The target is a bacterial Sel1 repeat protein, and the binder is a nanobody. The site is mostly helical, with target Y69, Y106, Y216 and L219 lying near the positively charged K135, R177, R223 and, on a loop, R108. All structures and outcomes here come from a structural model, so they are plausible but untested predictions.

Target sequence: MNPIKINLLKTLAQSGDSDAMLELADYYYIHENKRSLSAENFQMVFDYYSCLAEAGNDHAMVTLGAMYYEGVNIPQNFKLAKEWYEKSAQLGNPLAINNLGYCYYYGRDIPSDLKQAFYLFGKAAQLGHHNGMYKLGDMYYNGNYVPQDSPAAFYWYRQAEKITDESIPEYPNIAYRIGHCYLQGDGVVQDLLAALRWLQTAELGCYTFIQKGDAYAHLTLVRVKEDLEVLHHNLDTLKGHCGAELGYHNPLNM

Starting nanobody: EVQLVESGGGVVQPGGSLRLSCAASGSIDNLIYMAWYRQAPGKQRELVALIDSDGDTNSADSVKGRFTISRVNAKDTVYLQMNSLRPEDTALYYCYMAKSLGDDVEEYWGQGTLVTVSS

Predicted structure:
């Protein structure tokens, strides 16, 4: 966003323009690195989202909830996070429904409830939310509340992928899950070349979002690297087997 | 719950050295990475260096070759060795830790330790 537009939006927001407040707050908190946000800019962002949420904006509500959930610039508070998510979810916001699912899945402010998490991720998926789709897939993959079902898991990972691209922070998470399924033959016939392509896609996305300060990208990268080591081992085993079948062997024969 | 306590800040002349340390109280199970951030007056907070759970490190271009992050697993402590210090390195330095809970991430910040580089 260029400086001329930023100055115009600041002027409009100072005069009470709700659309300008939202665009500025989203620019600083969602599209920039929130971990590098100055105290002054964070206070402006927090004030704008608070004003918008009190006026009934469901996106501002879920964003405030996420601020309390993550605890990046304010103390973490799962109770307040869940309350804001509930308000936004009552307005039909798919991200808020998904984020409530996380609260029940991990037991944030409340004891864990996998049945409720499954319902909420399923509802978010029905509303077309990619995060809800791949979390629903995870529940099938692990057998959380539902019986383990790798074909169902792979189906939901593919649905999430179909509606996303490399521009969103969750894309490496989705690509990783698809690559992992191909690597293990889970819900799909094992395909080491497909696994390599998807894992490399995830890896590149992880580095992109790590540069933007996304801690989730770091977690995904750990998992991607572990799978790439498994993949490398599988390829070395095939190479050694192929060499042995053609009469090739280690010349050191030690 | 984890608490991070930084130490080792102070006043040093240009070209000098300092070693920052960050001790974690509590469990470091499920560690994703530890890092140092800094914030100079009037500037945005920036990543200085990080070390992941495998011990792989990365540093900002502005400090490469001068600052080294390291970790002692047995002591739950991360260090930042700061050599060839410059006035532009003057900032409040924060310790940071990311841990996993399933697919979720838990983030912890220290209170910060002040480094002043002045003649």
């Amino acid at each position: 966003m260029n400086p001329i537009k930023i100055n115009l939006l600041k002027t409009l927001a100072q005069s009470g323009d709700s659309d300008a407040m939202l665009e500025l707050a989203d620019y600083y908190y969602i599209h920039e690195n929130k971990r590098s946000l100055s105290a002054e800019n964070f206070q402006m962002v927090f004030d704008y989202y608070s004003c918008l949420a009190e006026a009934g904006n469901d996106h501002a509500m879920v964003t405030l909830g996420a601020m309390y959930y993550e605890g990046v610039n304010i103390p973490q508070n799962f109770k307040l996070a869940k309350e804001w998510y509930e308000k936004s979810a009552q307005l039909g916001n798919p991200l808020a429904i998904n984020n409530l699912g996380y609260c029940y899945y991990y037991g944030r402010d409340i004891p864990s409830d996998l049945k409720q998490a499954f319902y909420l991720f399923g509802k978010a998926a029905q509303l077309g939310h990619h995060n809800g789709m791949y979390k629903l897939g995870d529940m099938y993959y692990n057998g959380n509340y539902v019986p383990q079902d790798s074909p169902a898991a792979f189906y939901w990972y593919r649905q999430a992928e179909k509606i996303t691209d490399e521009s969103i922070p969750e894309y490496p998470n989705i690509a990783y899950r698809i690559g992992h399924c191909y690597l293990q033959g889970d819900g799909v016939v094992q395909d080491l070349l497909a696994a390599l392509r998807w894992l490399q896609t995830a890896e590149l996305g992880c580095y992109t979002f790590i540069q933007k300060g996304d801690a989730y990208a770091h977690l995904t990268l750990v998992r991607v690297k572990e799978d790439l080591e498994v993949l490398h081992h599988n390829l070395d085993t095939l190479k050694g087997h192929c060499g042995a079948e053609l009469g090739y062997h280690n010349p050191l024969n030690m | 719950e984890v608490q991070l306590v930084e130490s080792g800040g102070g006043v040093v002349q240009p070209g000098g050295s300092l070693r920052l340390s960050c001790a974690a109280s509590g469990s470091i199970d499920n560690l994703i990475y530890m890092a140092w951030y800094r914030q100079a007056p009037g500037k945005q907070r920036e990543l200085v260096a990080l070390i992941d759970s495998d011990g792989d490190t990365n540093s900002a271009d502005s400090v490469k070759g001068r600052f080294t992050i390291s970790r002692v697993n047995a002591k739950d402590t991360v260090y930042l060795q700061m050599n060839s210090l410059r006035p532009e390195d003057t900032a409040l330095y924060y310790c940071y830790m990311a841990k996993s809970l399933g697919d979720d991430v838990e983030e912890y910040w220290g209170q910060g330790t002040l480094v002043t580089v002045s003649s």

Residues are numbered sequentially along each chain, not by an antibody scheme. Every replacement is in the binder, and each round is compared with the parent sequence, the best design up to that point.

Round 1 combines L50I and D52F in CDR2 with D103G in CDR3. L50 and D52 only graze target H218 and K225, respectively. D103 forms salt bridges with target K135, R177 and R223, sits near the like-charged D138, and hydrogen bonds through its backbone to Y106. The variant ranks lower, and the model cannot place it reliably. Losing the salt bridges is a plausible cause, but the three replacements cannot be separated.

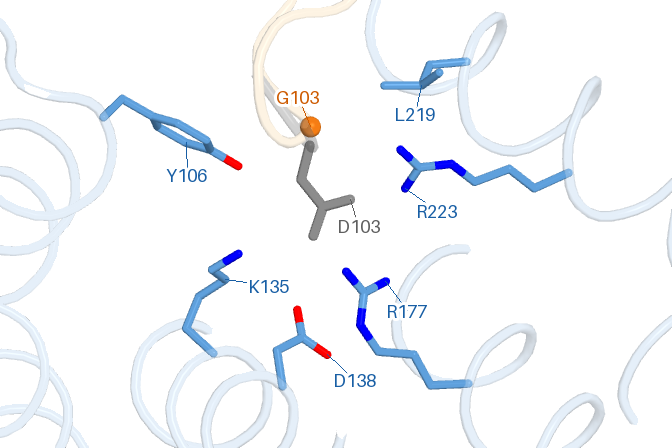
D103G overlaid on the parent pose near target K135, R177 and R223, with the old side chain gray, the new one orange and target residues blue. Only one of the repeated predictions is pictured each time, with dashes for its possible hydrogen bonds; the text counts only contacts that most of the models share.

In round 2, L101R changes a CDR3 leucine that rests against target Y106. This is expected to hurt, and no dependable pose emerges. Arginine may suit the aromatic surface less well while bringing positive charge toward target R108.

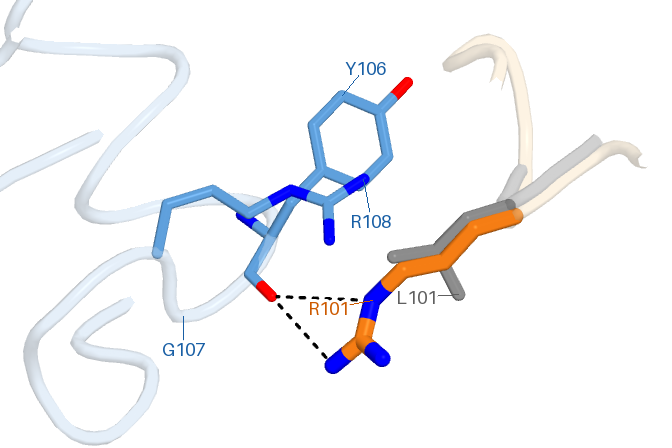
L101R with target Y106, G107 and R108.

Round 3 adds a methyl group to CDR3 with G102A, where the glycine backbone hydrogen bonds to target R223. The result is a large predicted loss, with the binding mode left uncertain. The loop may need a backbone shape or a close approach that only glycine allows.

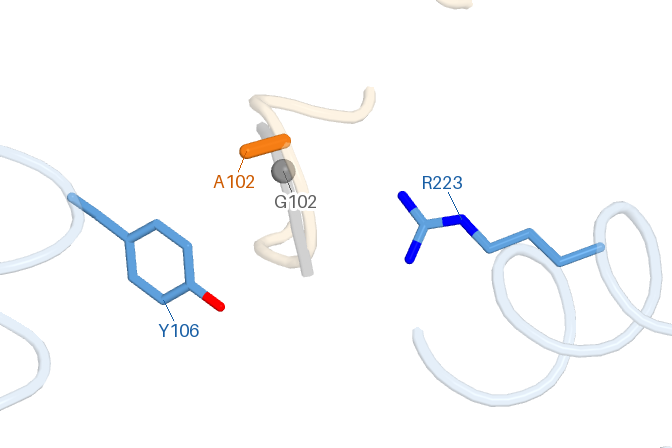
G102A with target Y106 and R223.

Round 4 tests D103Q alone, neutralizing the aspartate that pairs with target K135, R177 and R223. It is predicted to be tolerated, ranking about level, and the parent sequence stays. The pose is different, however: Q103 lies against target Y141, Y157, R177 and H180, with hydrogen bonds involving R177 and R223. The tie therefore does not show that glutamine can do the aspartate's job in the original pose.

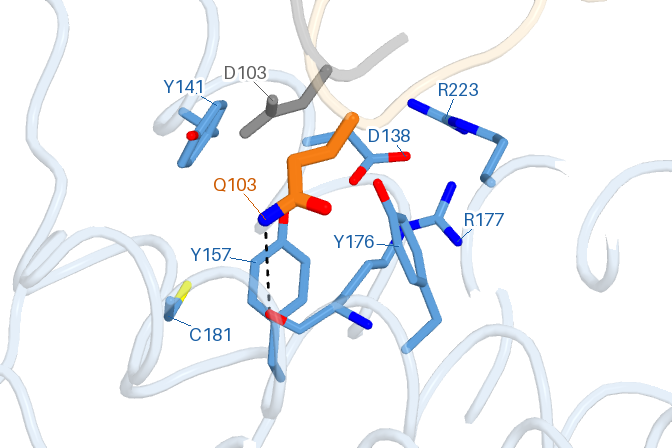
D103Q near target Y141, Y157, R177 and R223, with the old binder overlaid on the new pose.

Round 5 brings together Y33L in CDR1 and D104Y and V105F in CDR3. Y33 contacts target H218. D104 hydrogen bonds to target Y69 and Y216, touches Y106 and pairs with R108, while V105 sits against target A215, Y216 and L219. The combination ranks far worse and yields no trustworthy pose. Adjacent aromatic rings might crowd the site, and a salt bridge is sacrificed, but no single replacement can be blamed.

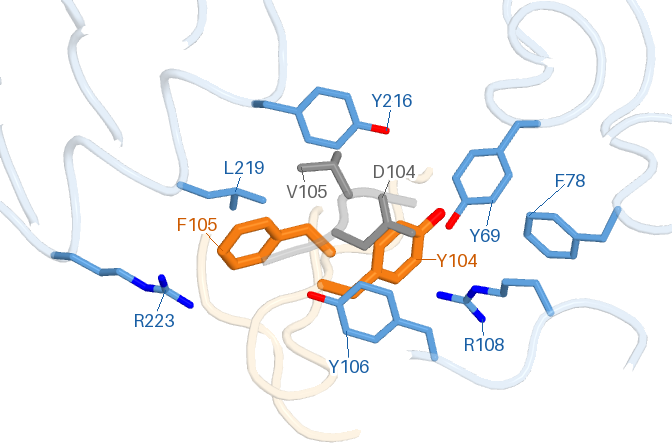
D104Y and V105F among target Y69, Y106, R108, Y216 and L219.

In round 6, E106Q removes the charge from a CDR3 glutamate that forms a salt bridge with target R108. The ranking is essentially unchanged, and the parent sequence is kept. Q106 only brushes R108. That bridge seems dispensable, perhaps because binder D104 also pairs with this arginine.

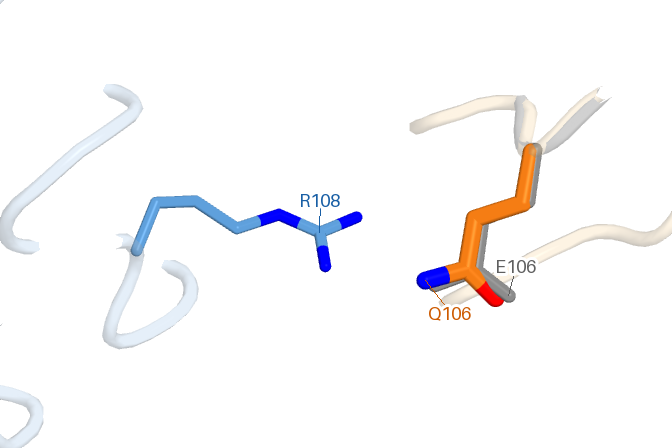
E106Q beside target R108.

Round 7 makes V105L, lengthening the side chain that meets target A215, Y216 and L219. This is a predicted gain, and the variant becomes the parent sequence. L105 keeps those contacts and adds a backbone hydrogen bond to target R108. Binder D103 gains a hydrogen bond to target Y106 and packing with K135, but loses its bridge to R223. Leucine probably fills the hydrophobic patch better and lets the loop settle differently.

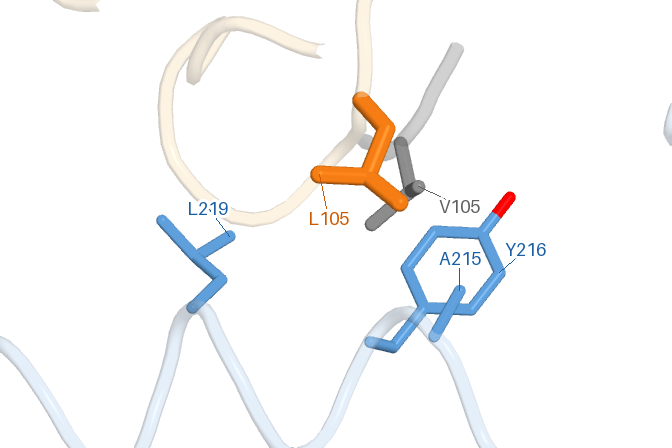
V105L with target A215, Y216 and L219.

Round 8 introduces E107P in CDR3. The glutamate initially paired with target R35, but in the current parent sequence it only skims target E70 and Q76. The variant ranks far higher and is carried forward. P107 itself hardly touches target Q76, and the new contacts come from the framework: binder Y37 meets target V72, binder K43 meets target A39, and binder R45 hydrogen bonds to the backbone of target G71. Proline may stiffen the loop and seat the framework, and removing a negative charge near target E70 could also contribute.

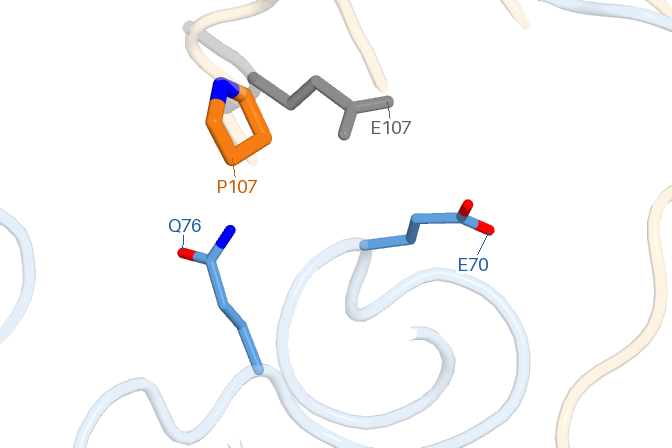
E107P near target E70 and Q76.

In round 9, L105G strips away the side chain lying on target A215, Y216 and L219. It is predicted to be very damaging, and the model finds no convincing pose. Glycine presumably leaves the patch uncovered and loosens the loop.

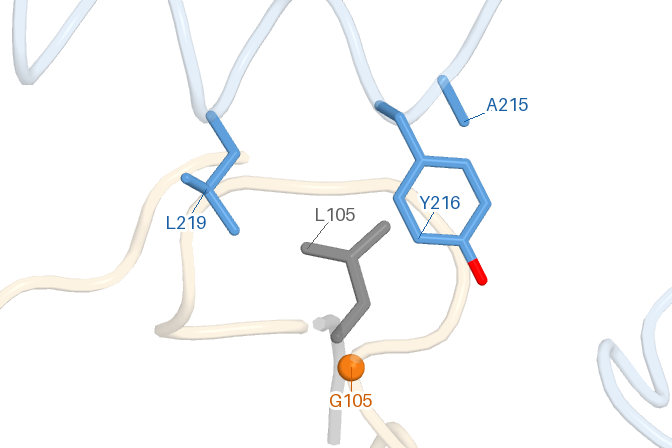
L105G overlaid on the parent pose, with target A215, Y216 and L219.

Round 10 tries D103Y, where the aspartate now bridges target K135 and R177 and hydrogen bonds to Y106. The variant ranks worse. Y103 keeps the backbone bond to target Y106 and leans on D138, R177 and R223, but the salt bridges vanish. Binder R45 also loses its bonds to target G71 and V72, and binder S100 leaves target L219. Ring packing apparently does not repay these losses.

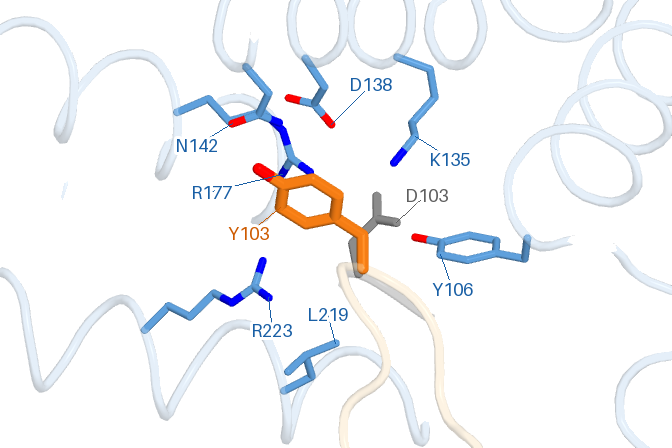
D103Y among target Y106, K135, D138, R177 and R223.

Round 11 uses D103N, keeping the size of the residue between target K135 and R177 but dropping its charge. A large predicted loss follows, with no reliable placement. This suggests that the charge matters in this pose, as the similarly neutral glutamine held level only in another one.

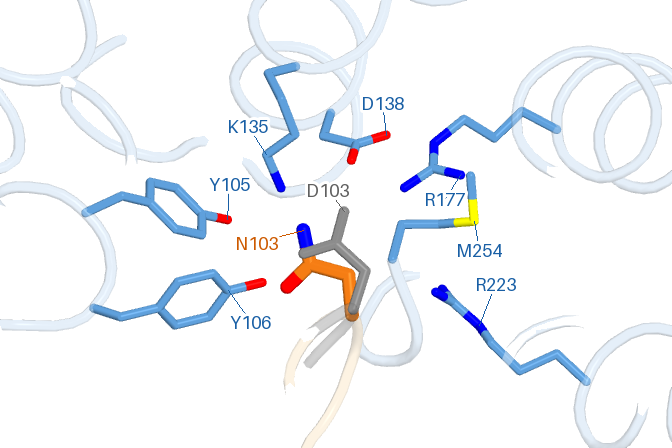
D103N overlaid on the parent pose, with target Y106, K135, D138 and R177.

In round 12, D103E keeps the charge facing target K135 and R177 and adds a methylene group. It ranks lower. E103 retains the salt bridges and the backbone bond to target Y106, but not the other hydrogen bond to that tyrosine. Binder K43, D52 and W109 lose contact with target A39, H218 and V72, respectively. The extra length probably shifts the binder, so reach seems to matter as well as charge.

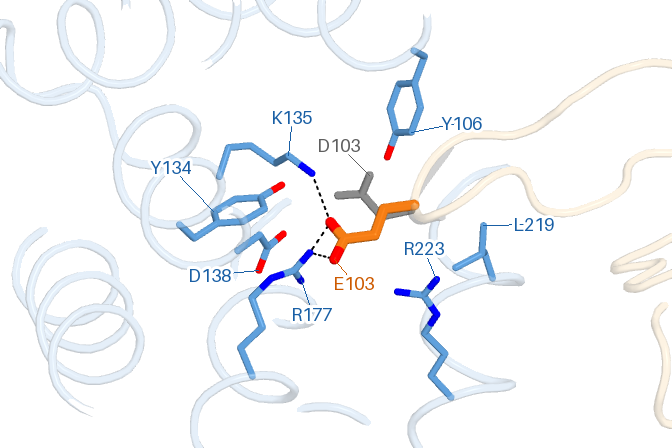
D103E with target Y106, K135, D138 and R177.

Round 13 turns to CDR2 with D52N, at an aspartate now resting on target H218. The replacement is expected to hurt. N52 still touches that histidine, while binder K43 loses target A39 and binder R45 loses its bonds to target G71 and V72. The local contacts do not explain these distant changes.

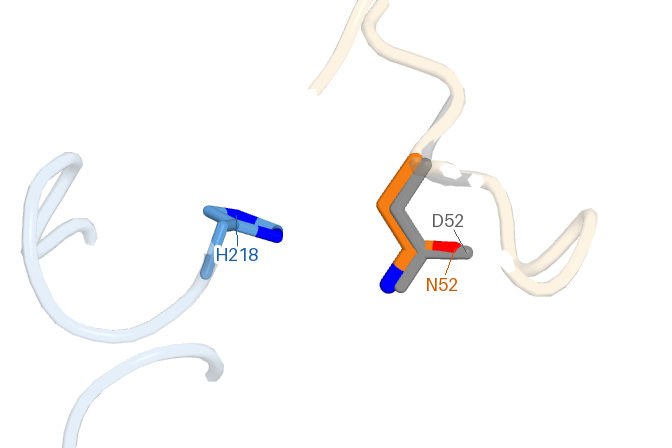
D52N beside target H218.

Round 14 pairs Y33L in CDR1 with D54Y and S59D in CDR2. Y33 contacts target A215 and H218, D54 forms a salt bridge with target K225, and S59 is barely in reach of target R35. The set is predicted to be advantageous and becomes the parent sequence. L33 keeps only target H218, and D59 remains marginal. Y54 spreads across target V222, K225, E226 and E229, hydrogen bonding to E229. Binder D52 gains target V222, and binder D56 gains target Y207 and L221, while binder I32, S100 and L105 lose target H218, L219 and A215, respectively. Broader CDR2 contact may explain the gain, though no replacement is isolated.

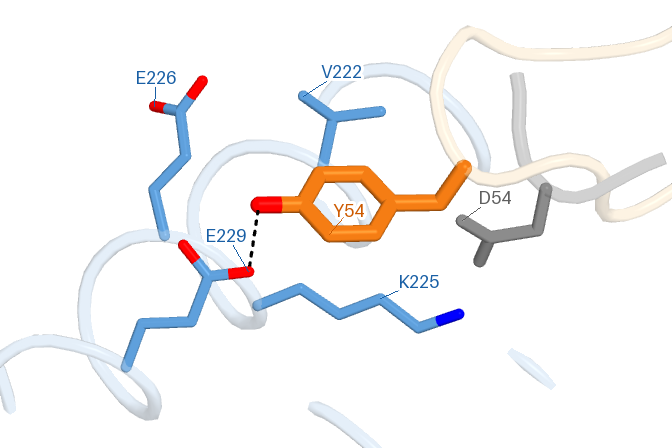
D54Y with target V222, K225, E226 and E229.

Round 15 makes L105K, where leucine covers target Y216 and L219 and bonds through its backbone to R108. The variant ranks much lower, and its pose is unresolved. Lysine likely fits poorly because it puts a positive charge on a hydrophobic patch near target R108.

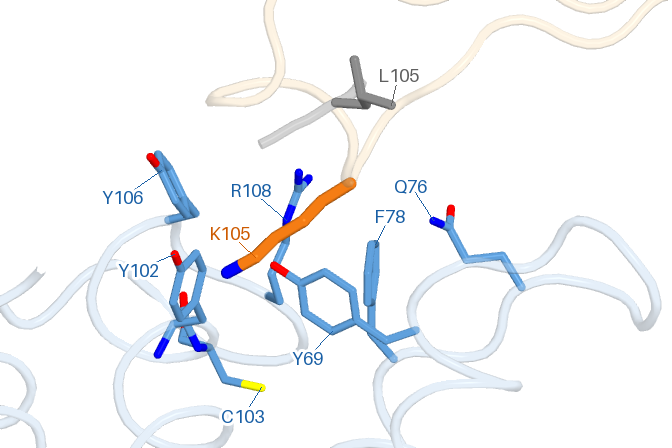
L105K overlaid on the parent pose, near target Y69, Y106 and R108.

The best design is the one from round 14, carrying Y33L, D54Y, S59D, V105L and E107P. It ranks far higher than the start, and its interface is modelled with confidence.

Final nanobody: EVQLVESGGGVVQPGGSLRLSCAASGSIDNLILMAWYRQAPGKQRELVALIDSYGDTNDADSVKGRFTISRVNAKDTVYLQMNSLRPEDTALYYCYMAKSLGDDLEPYWGQGTLVTVSS

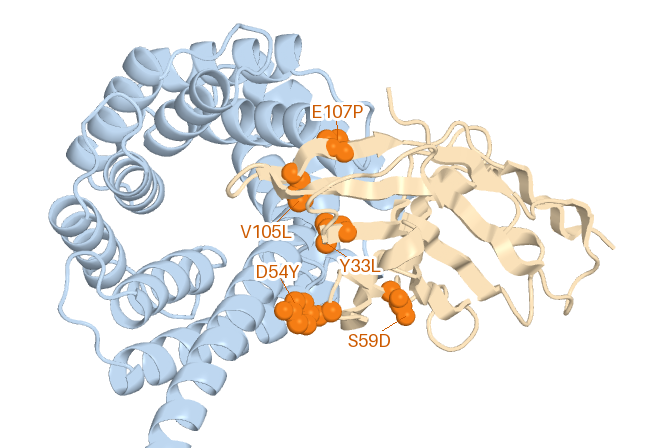
The final complex, with the target pale blue, the binder pale orange and side chains that differ from the start as orange spheres.

For this target, the predictions favor a CDR3 that combines short acids with hydrophobic packing. Binder D103 pairs with target K135 and R177, and binder D104, never varied alone, engages target R108, Y69 and Y216. Binder L101 covers target Y106, and binder L105 covers target Y216 and L219. G102 and P107 appear to shape the loop, while the charge at binder position 106 seems optional. Outside CDR3, the predictions favor keeping D52 at target H218 and framework R45 against the target loop from G71 to N73. Binder Y54 along the target helix from V222 to E229 is supported only as part of a combination. They argue against positive charge at binder positions 101 and 105, glycine at 105, alanine at 102, asparagine at 52, and a longer or neutral residue at 103 if this pose is to be kept.